A leucine on a surface loop was the landmark of this site on a bacterial RidA family protein. The starting nanobody gathered framework and CDR3 residues around it, while CDR1 and CDR2 met a neighbouring acidic helix.

Target sequence: MTNLKAPTPVGPYSMFRYLSNKTNWTMAGSIPIDPLSGKLNNDTVEDEVNQVFDNIEAVLAENDKTLKDIGKFTVFLMDLSYTPLVNAEIEKRIKGAYPARSTIQVAGLPMGSRVEIECLG

Starting nanobody: EVQLVESGGGLVQAGGSLRLFCAASGFTVSDHFMAWLRQAPGKRREWVALIVRNGKTLYAKSVKDRFTISRDNAKNTVSLQMNSLKPEDTAIYFCAKVVIFHPGGHGSWGQGTQVTVSS

Backbone model:
């Protein structure tokens, strides 16, 4: 059994897909899963935001993209008061032309996450 | 059985260089995301460098342009070249096989190798 050889999809979704024009793409929403433990990195909301962006960058790199290739963020937060933390992290990681953005307060996120971010480009 | 064995750690003066090695067995390193992590005394473990399956690399901001992760598929090893070392780089360094995209999945890592940077 070689179930540790490569990541296997758990549910009926892809982390990254090209759209039908084979040029533009989208990503599944990223939550702050620590890729070593499989558990949330959630001691603080700042930890969650940082982990979400690290996870996004890893998925992008696997698909030959960087944060500069993102056209739009959709930001899902359990509380809109977390918005400044997301803003700060975007400013730290992206220099200049920022993606378009929607920021939305939601009633719940997977695994009890406080932050989820999806990307397209 | 998945095993990861780190080596190459030691004591080095600030400004110096070290090269860490990670020998992997029980899996093929090029089939996975591979990472170097570190943990300094009293601090949380942090990622340092990542190499994804297509060979692209990512670095923590604190080590970018000083550290280089690489992979030798023929030897089934991962390496970390560490240049311009600072006392802040003192930590136990771990090589890890990483599982991304899967809630409840988990990676594997070795026992670690100590790097100590003196001023």

Every structure and effect described here came from computational prediction, and none was measured. Numbering runs sequentially along each chain, not by an antibody scheme. Each mutant was made from, and compared with, the incumbent, meaning the best design up to that point.

## Mutant 1: His32Trp and Gly107Val

His32Trp with Gly107Val came out far behind in the prediction. The binder's His32 had lacked a steady partner, whereas Gly107 had formed a backbone hydrogen bond with that loop leucine, target Leu36. The mutant could not be placed reliably. Valine may have crowded the backbone pairing, but the two mutations were not separated.

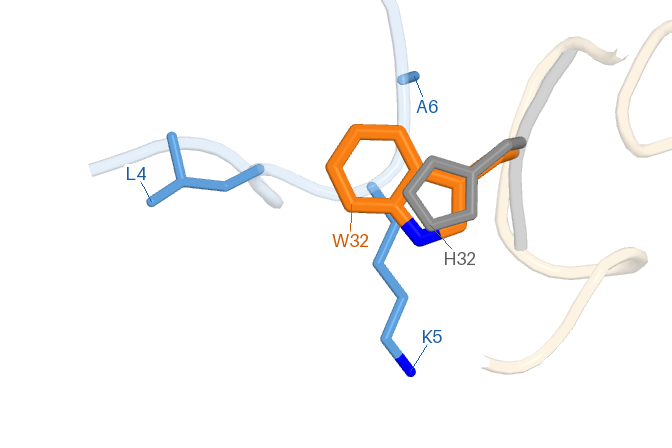
His32Trp near target Leu4, Lys5 and Ala6, with the old side chain gray, the new one orange and target residues blue. Only one of the repeated predictions is pictured each time, with dashes for its possible hydrogen bonds; a bond that most other predictions lack is treated as absent in the text.

## Mutant 2: Phe33Gln

Phe33Gln was predicted to bind far worse. The CDR1 ring had rested against Ala58 and Glu62 on the target helix. Glutamine, polar and flexible, probably could not replace that broad nonpolar face, and no convincing complex emerged.

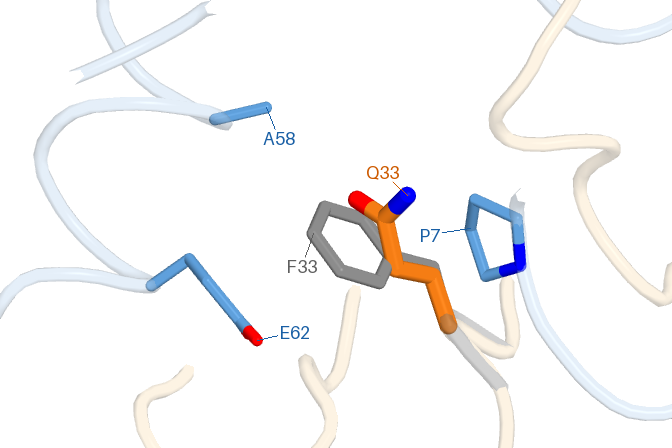
Phe33Gln overlaid on the earlier pose, beside target Pro7, Ala58 and Glu62.

## Mutant 3: Gly105Lys

Gly105Lys came out ahead in the prediction and became the incumbent. The CDR3 glycine's backbone hydrogen bond to target Gly38 gave way to glancing contacts with Thr8, Ser37 and Gly38, and binder Val98 lost its packing against target Pro35. These contacts did not explain the gain.

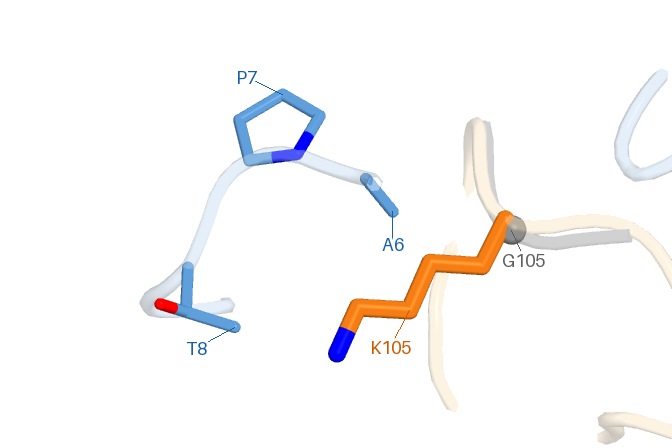
Gly105Lys near target Ala6, Pro7 and Thr8.

## Mutant 4: Gly107Asp

With Gly107Asp, predicted binding was far worse. Glycine had paired its backbone with target Leu36, and the aspartate variant had no dependable placement. A charged side chain may not have fitted so close to the loop, or the backbone may have needed glycine's conformational freedom.

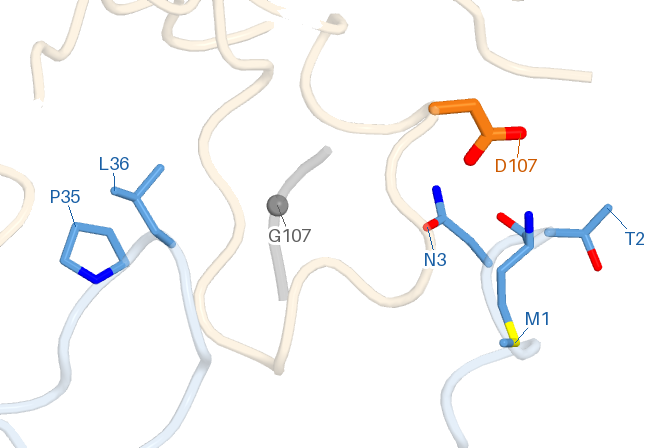
Gly107Asp overlaid on the earlier pose, beside target Pro35 and Leu36.

## Mutant 5: Leu58Trp

Leu58Trp fell far behind in the prediction. This CDR2 leucine had lain across target Glu57, Ala58 and Ala61. Alanines let a partner approach a helix closely, so an indole was plausibly too bulky, although the mutant's structure was too uncertain to confirm a clash.

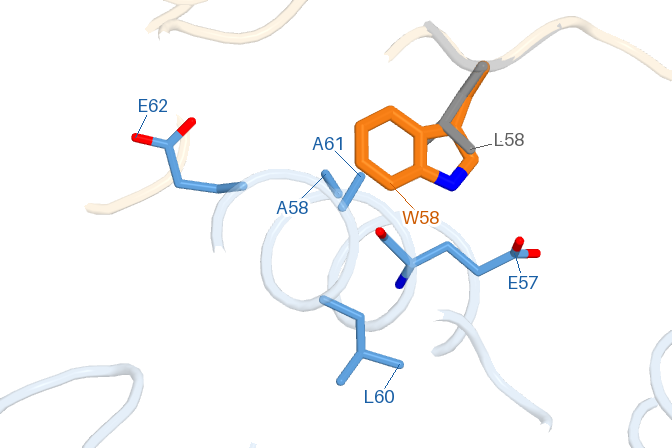
Leu58Trp overlaid on the earlier pose, against target Glu57, Ala58 and Ala61.

## Mutant 6: Asn54Gln and Val99Phe

Together, Asn54Gln and Val99Phe were predicted to bind much worse. In CDR2, Asn54 had hydrogen-bonded to target Asp64 and the backbone of Ala61 and Glu62, while Val99 in CDR3 had paired backbones with target Pro35. No trustworthy pose remained. Glutamine's extra methylene could have displaced the amide, but this pair alone could not assign blame.

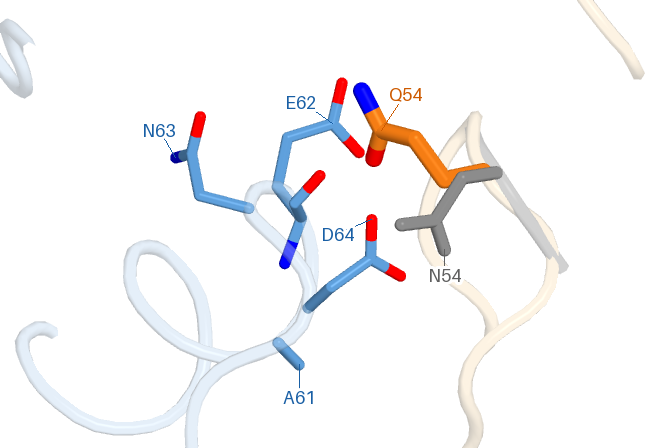
Asn54Gln overlaid on the earlier pose, near target Ala61, Glu62 and Asp64.

## Mutant 7: Val98Lys

The prediction put Val98Lys far behind. In the incumbent, this CDR3 valine had nestled against target Leu36. Lysine left the docking unresolved, probably because it brought a long, charged side chain into a hydrophobic contact.

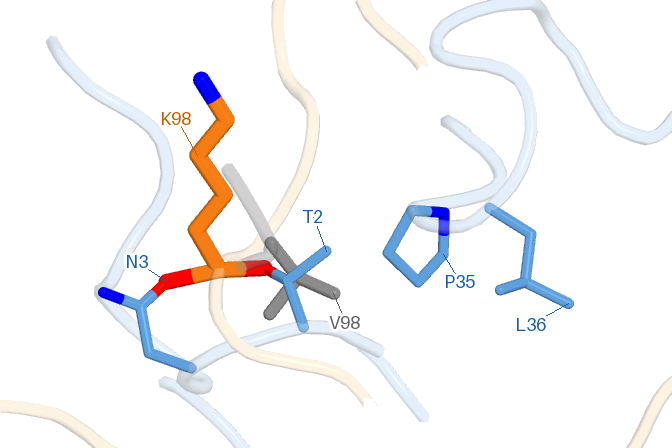
Val98Lys beside target Pro35 and Leu36.

## Mutant 8: Val99Phe and Pro103Trp

Val99Phe with Pro103Trp was predicted to bind better, and both joined Lys105 in the incumbent. Phe99 kept the backbone bond to target Pro35, and Trp103 met target Ile33 and Met111 as proline had. Elsewhere, binder Val98 regained target Pro35 and binder Ile100 reached target Ala58. The indole may have covered its hydrophobic partners more fully, but neither mutation was isolated. Tolerance of Phe99 here did suggest that Asn54Gln had been the trouble in mutant 6.

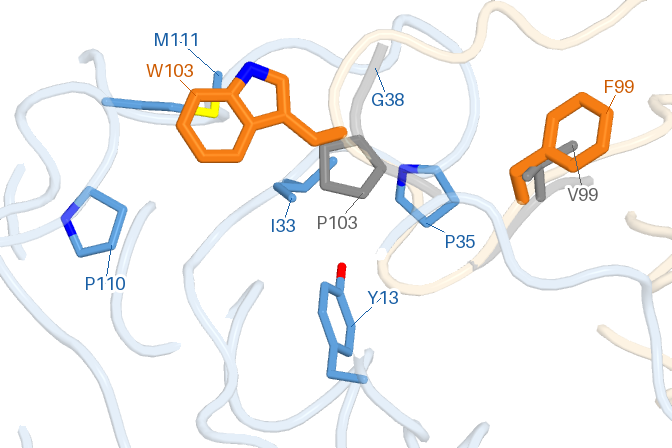
Pro103Trp and Val99Phe with target Ile33, Pro35 and Met111.

## Mutant 9: Leu58Phe and Gly107Gln

Leu58Phe plus Gly107Gln finished far behind in the prediction. The binder's Leu58 had fitted against the target helix and Gly107 had bonded to the Leu36 backbone. With both enlarged, the nanobody found no clear position. Either could have been responsible, since each site had already fared badly with a larger residue.

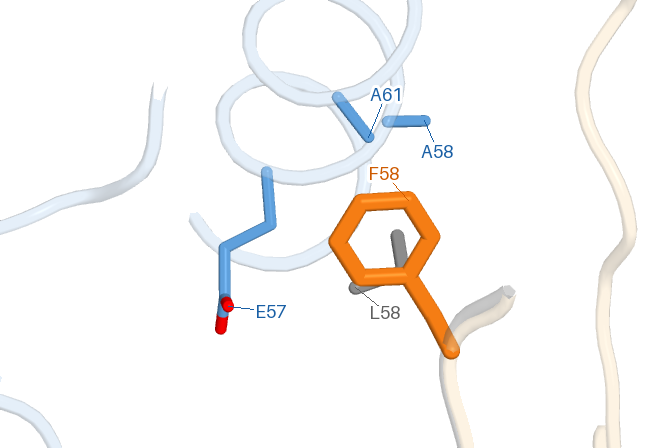
Leu58Phe overlaid on the earlier pose, against target Glu57, Ala58 and Ala61.

## Mutant 10: Phe99His

Phe99His was predicted to bind worse. Phenylalanine had held a backbone hydrogen bond with target Pro35, but histidine only grazed that residue, and binder Phe101 lost contact with target Ser30. The more polar ring may have shifted CDR3, which would explain how a side-chain change cost a backbone bond.

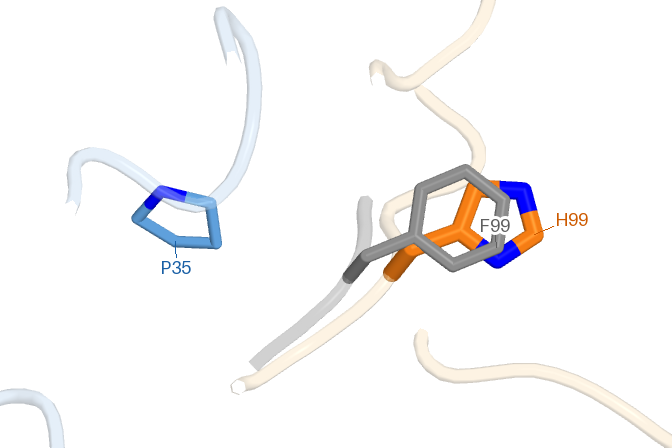
Phe99His beside target Pro35.

## Mutant 11: Phe33Arg

Phe33Arg trailed the incumbent by a wide margin in the prediction. The ring's contacts with target Ala58 and Glu62 gave way to an ill-defined complex. Although arginine can pair with glutamate, this result and Phe33Gln both suggested that nonpolar packing mattered more here.

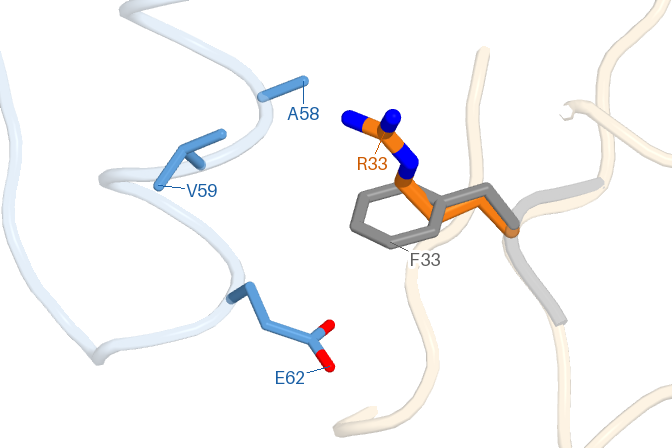
Phe33Arg overlaid on the earlier pose, near target Ala58, Val59 and Glu62.

## Mutant 12: Ala96Val and Gly107Pro

Predicted binding was far worse with Ala96Val and Gly107Pro. The binder's Ala96 had only brushed target Leu36, the backbone partner of Gly107, and the mutant gave no credible arrangement. Proline lacks an amide hydrogen and restricts the backbone, making it the likelier cause, though Ala96Val was not tested alone.

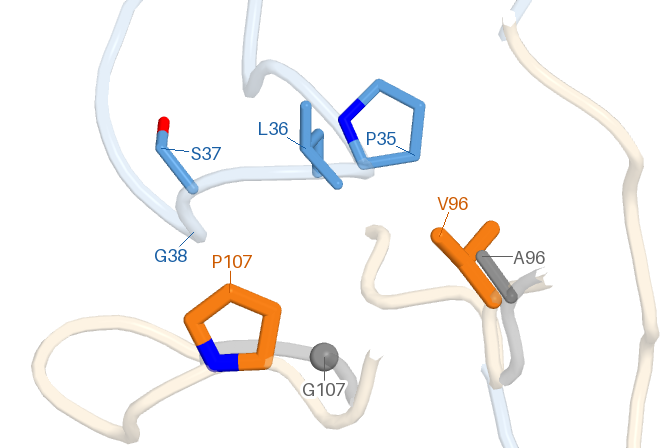
Gly107Pro and Ala96Val along the target loop from Pro35 to Gly38.

## Mutant 13: Val52Ile and Phe99Gly

Val52Ile combined with Phe99Gly came out far behind in the prediction. Val52 in CDR2 had sat against target Ala61 and Glu62, and Phe99 had bonded to target Pro35. The new pose was unreliable, and either crowding at the helix or a floppier CDR3 could have accounted for that.

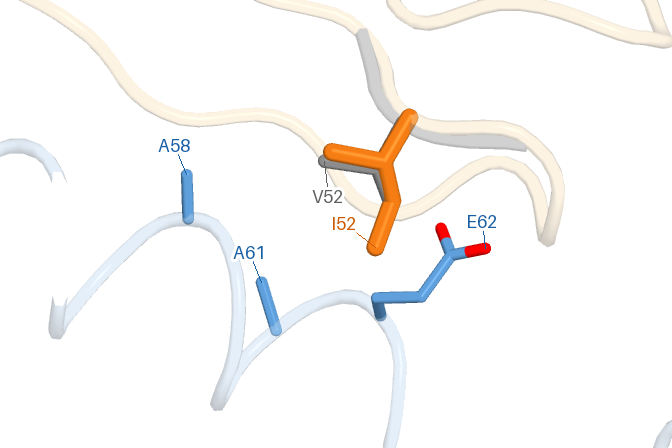
Val52Ile overlaid on the earlier pose, near target Ala58, Ala61 and Glu62.

## Mutant 14: Val52Leu

Val52Leu alone was predicted to bind far worse. Valine had fitted against target Ala61 and Glu62, whereas leucine yielded no well-defined interface. Both are hydrophobic, so size or branching was the likely problem.

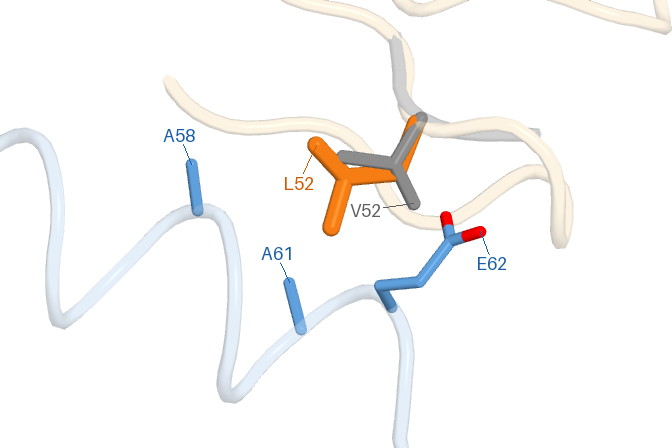
Val52Leu overlaid on the earlier pose, near target Ala58, Ala61 and Glu62.

## Mutant 15: His102Phe and Lys105Leu

The prediction placed His102Phe with Lys105Leu far behind. In CDR3, His102 had lightly touched target Ile33 and Gly38, and Lys105 had skimmed the target loop from Pro35 to Gly38. Such faint contacts did not explain why swapping these polar residues for hydrophobic ones left the pose in doubt.

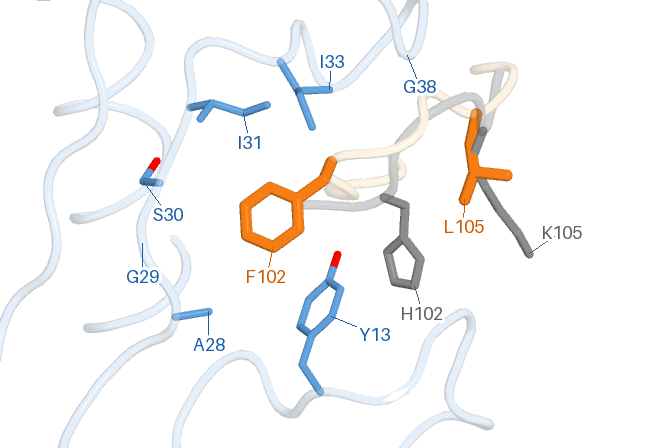
His102Phe and Lys105Leu overlaid on the earlier pose, near target Ser30, Ile33 and Gly38.

## Mutant 16: Phe101Met

Phe101Met moved ahead in the prediction and was carried forward. Like the CDR3 phenylalanine, methionine contacted target Met15, Ser30 and Asn55, but it gave up Val59 and picked up Ile31 and Ile33. Its flexible chain probably followed this largely hydrophobic surface better than a rigid ring.

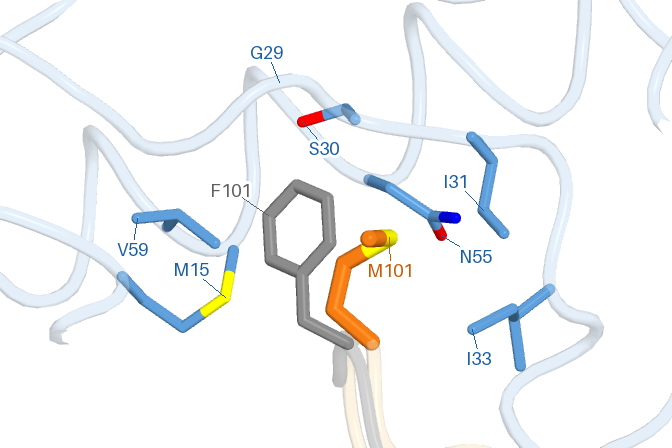
Phe101Met among target Met15, Ser30, Ile31, Ile33, Asn55 and Val59.

## Mutant 17: Asn54Arg

Asn54Arg was predicted to bind much worse. Asparagine had hydrogen-bonded to target Ala61, Glu62 and Asp64 at the helix end, and arginine produced no reliable complex despite the nearby acids. As with glutamine, a longer side chain probably could not reproduce that geometry.

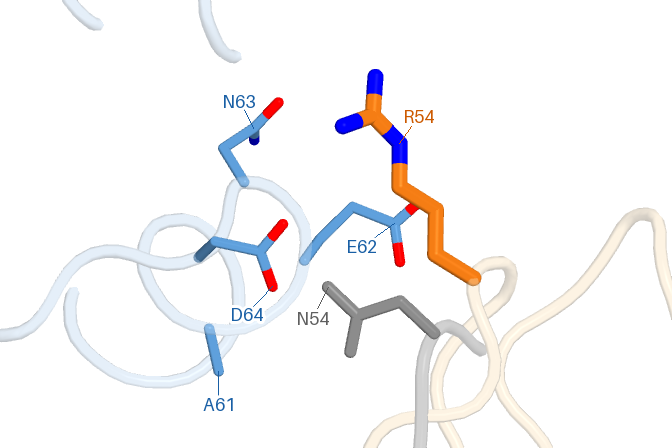
Asn54Arg near target Ala61, Glu62, Asn63 and Asp64.

## The best design and what the predictions favored

The best design carried Val99Phe, Phe101Met, Pro103Trp and Gly105Lys. Its interface was modelled with confidence, and it was predicted to bind far better than the start.

Final nanobody: EVQLVESGGGLVQAGGSLRLFCAASGFTVSDHFMAWLRQAPGKRREWVALIVRNGKTLYAKSVKDRFTISRDNAKNTVSLQMNSLKPEDTAIYFCAKVFIMHWGKHGSWGQGTQVTVSS

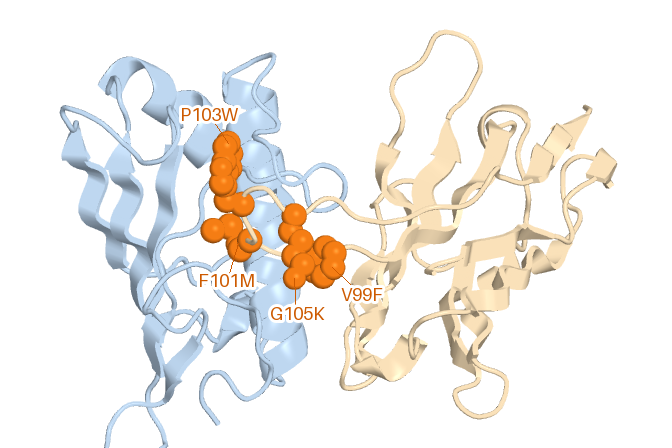
The final complex, with the target pale blue, the binder pale orange and side chains that differ from the start as orange spheres.

Along the target loop, the predictions favored backbone pairing from binder residues 99, 104 and 107 to Pro35, Gly38 and Leu36 respectively. Phenylalanine suited position 99 better than histidine, and every mutant that replaced Gly107 fell far behind. Target Leu36 was best left in nonpolar company, including binder Leu37, Val98 and Trp109, with lysine at 98 something to avoid.

On the helix, they favored a close fit from binder Phe33, Val52 and Leu58, with the short amide of Asn54 at its end. Binder Arg44, Arg53 and Lys56 supplied salt bridges to target Asp47, Glu62 and Asp64, though these were never varied. The changes to avoid were polar residues at 33 and larger ones at 52, 54 or 58, even where the charge looked complementary.

The room for predicted improvement lay in CDR3. There the favored combination was a flexible hydrophobic residue at 101 against target Met15, Ile31 and Ile33, tryptophan at 103 against target Ile33 and Met111 alongside binder Phe99, and lysine at 105.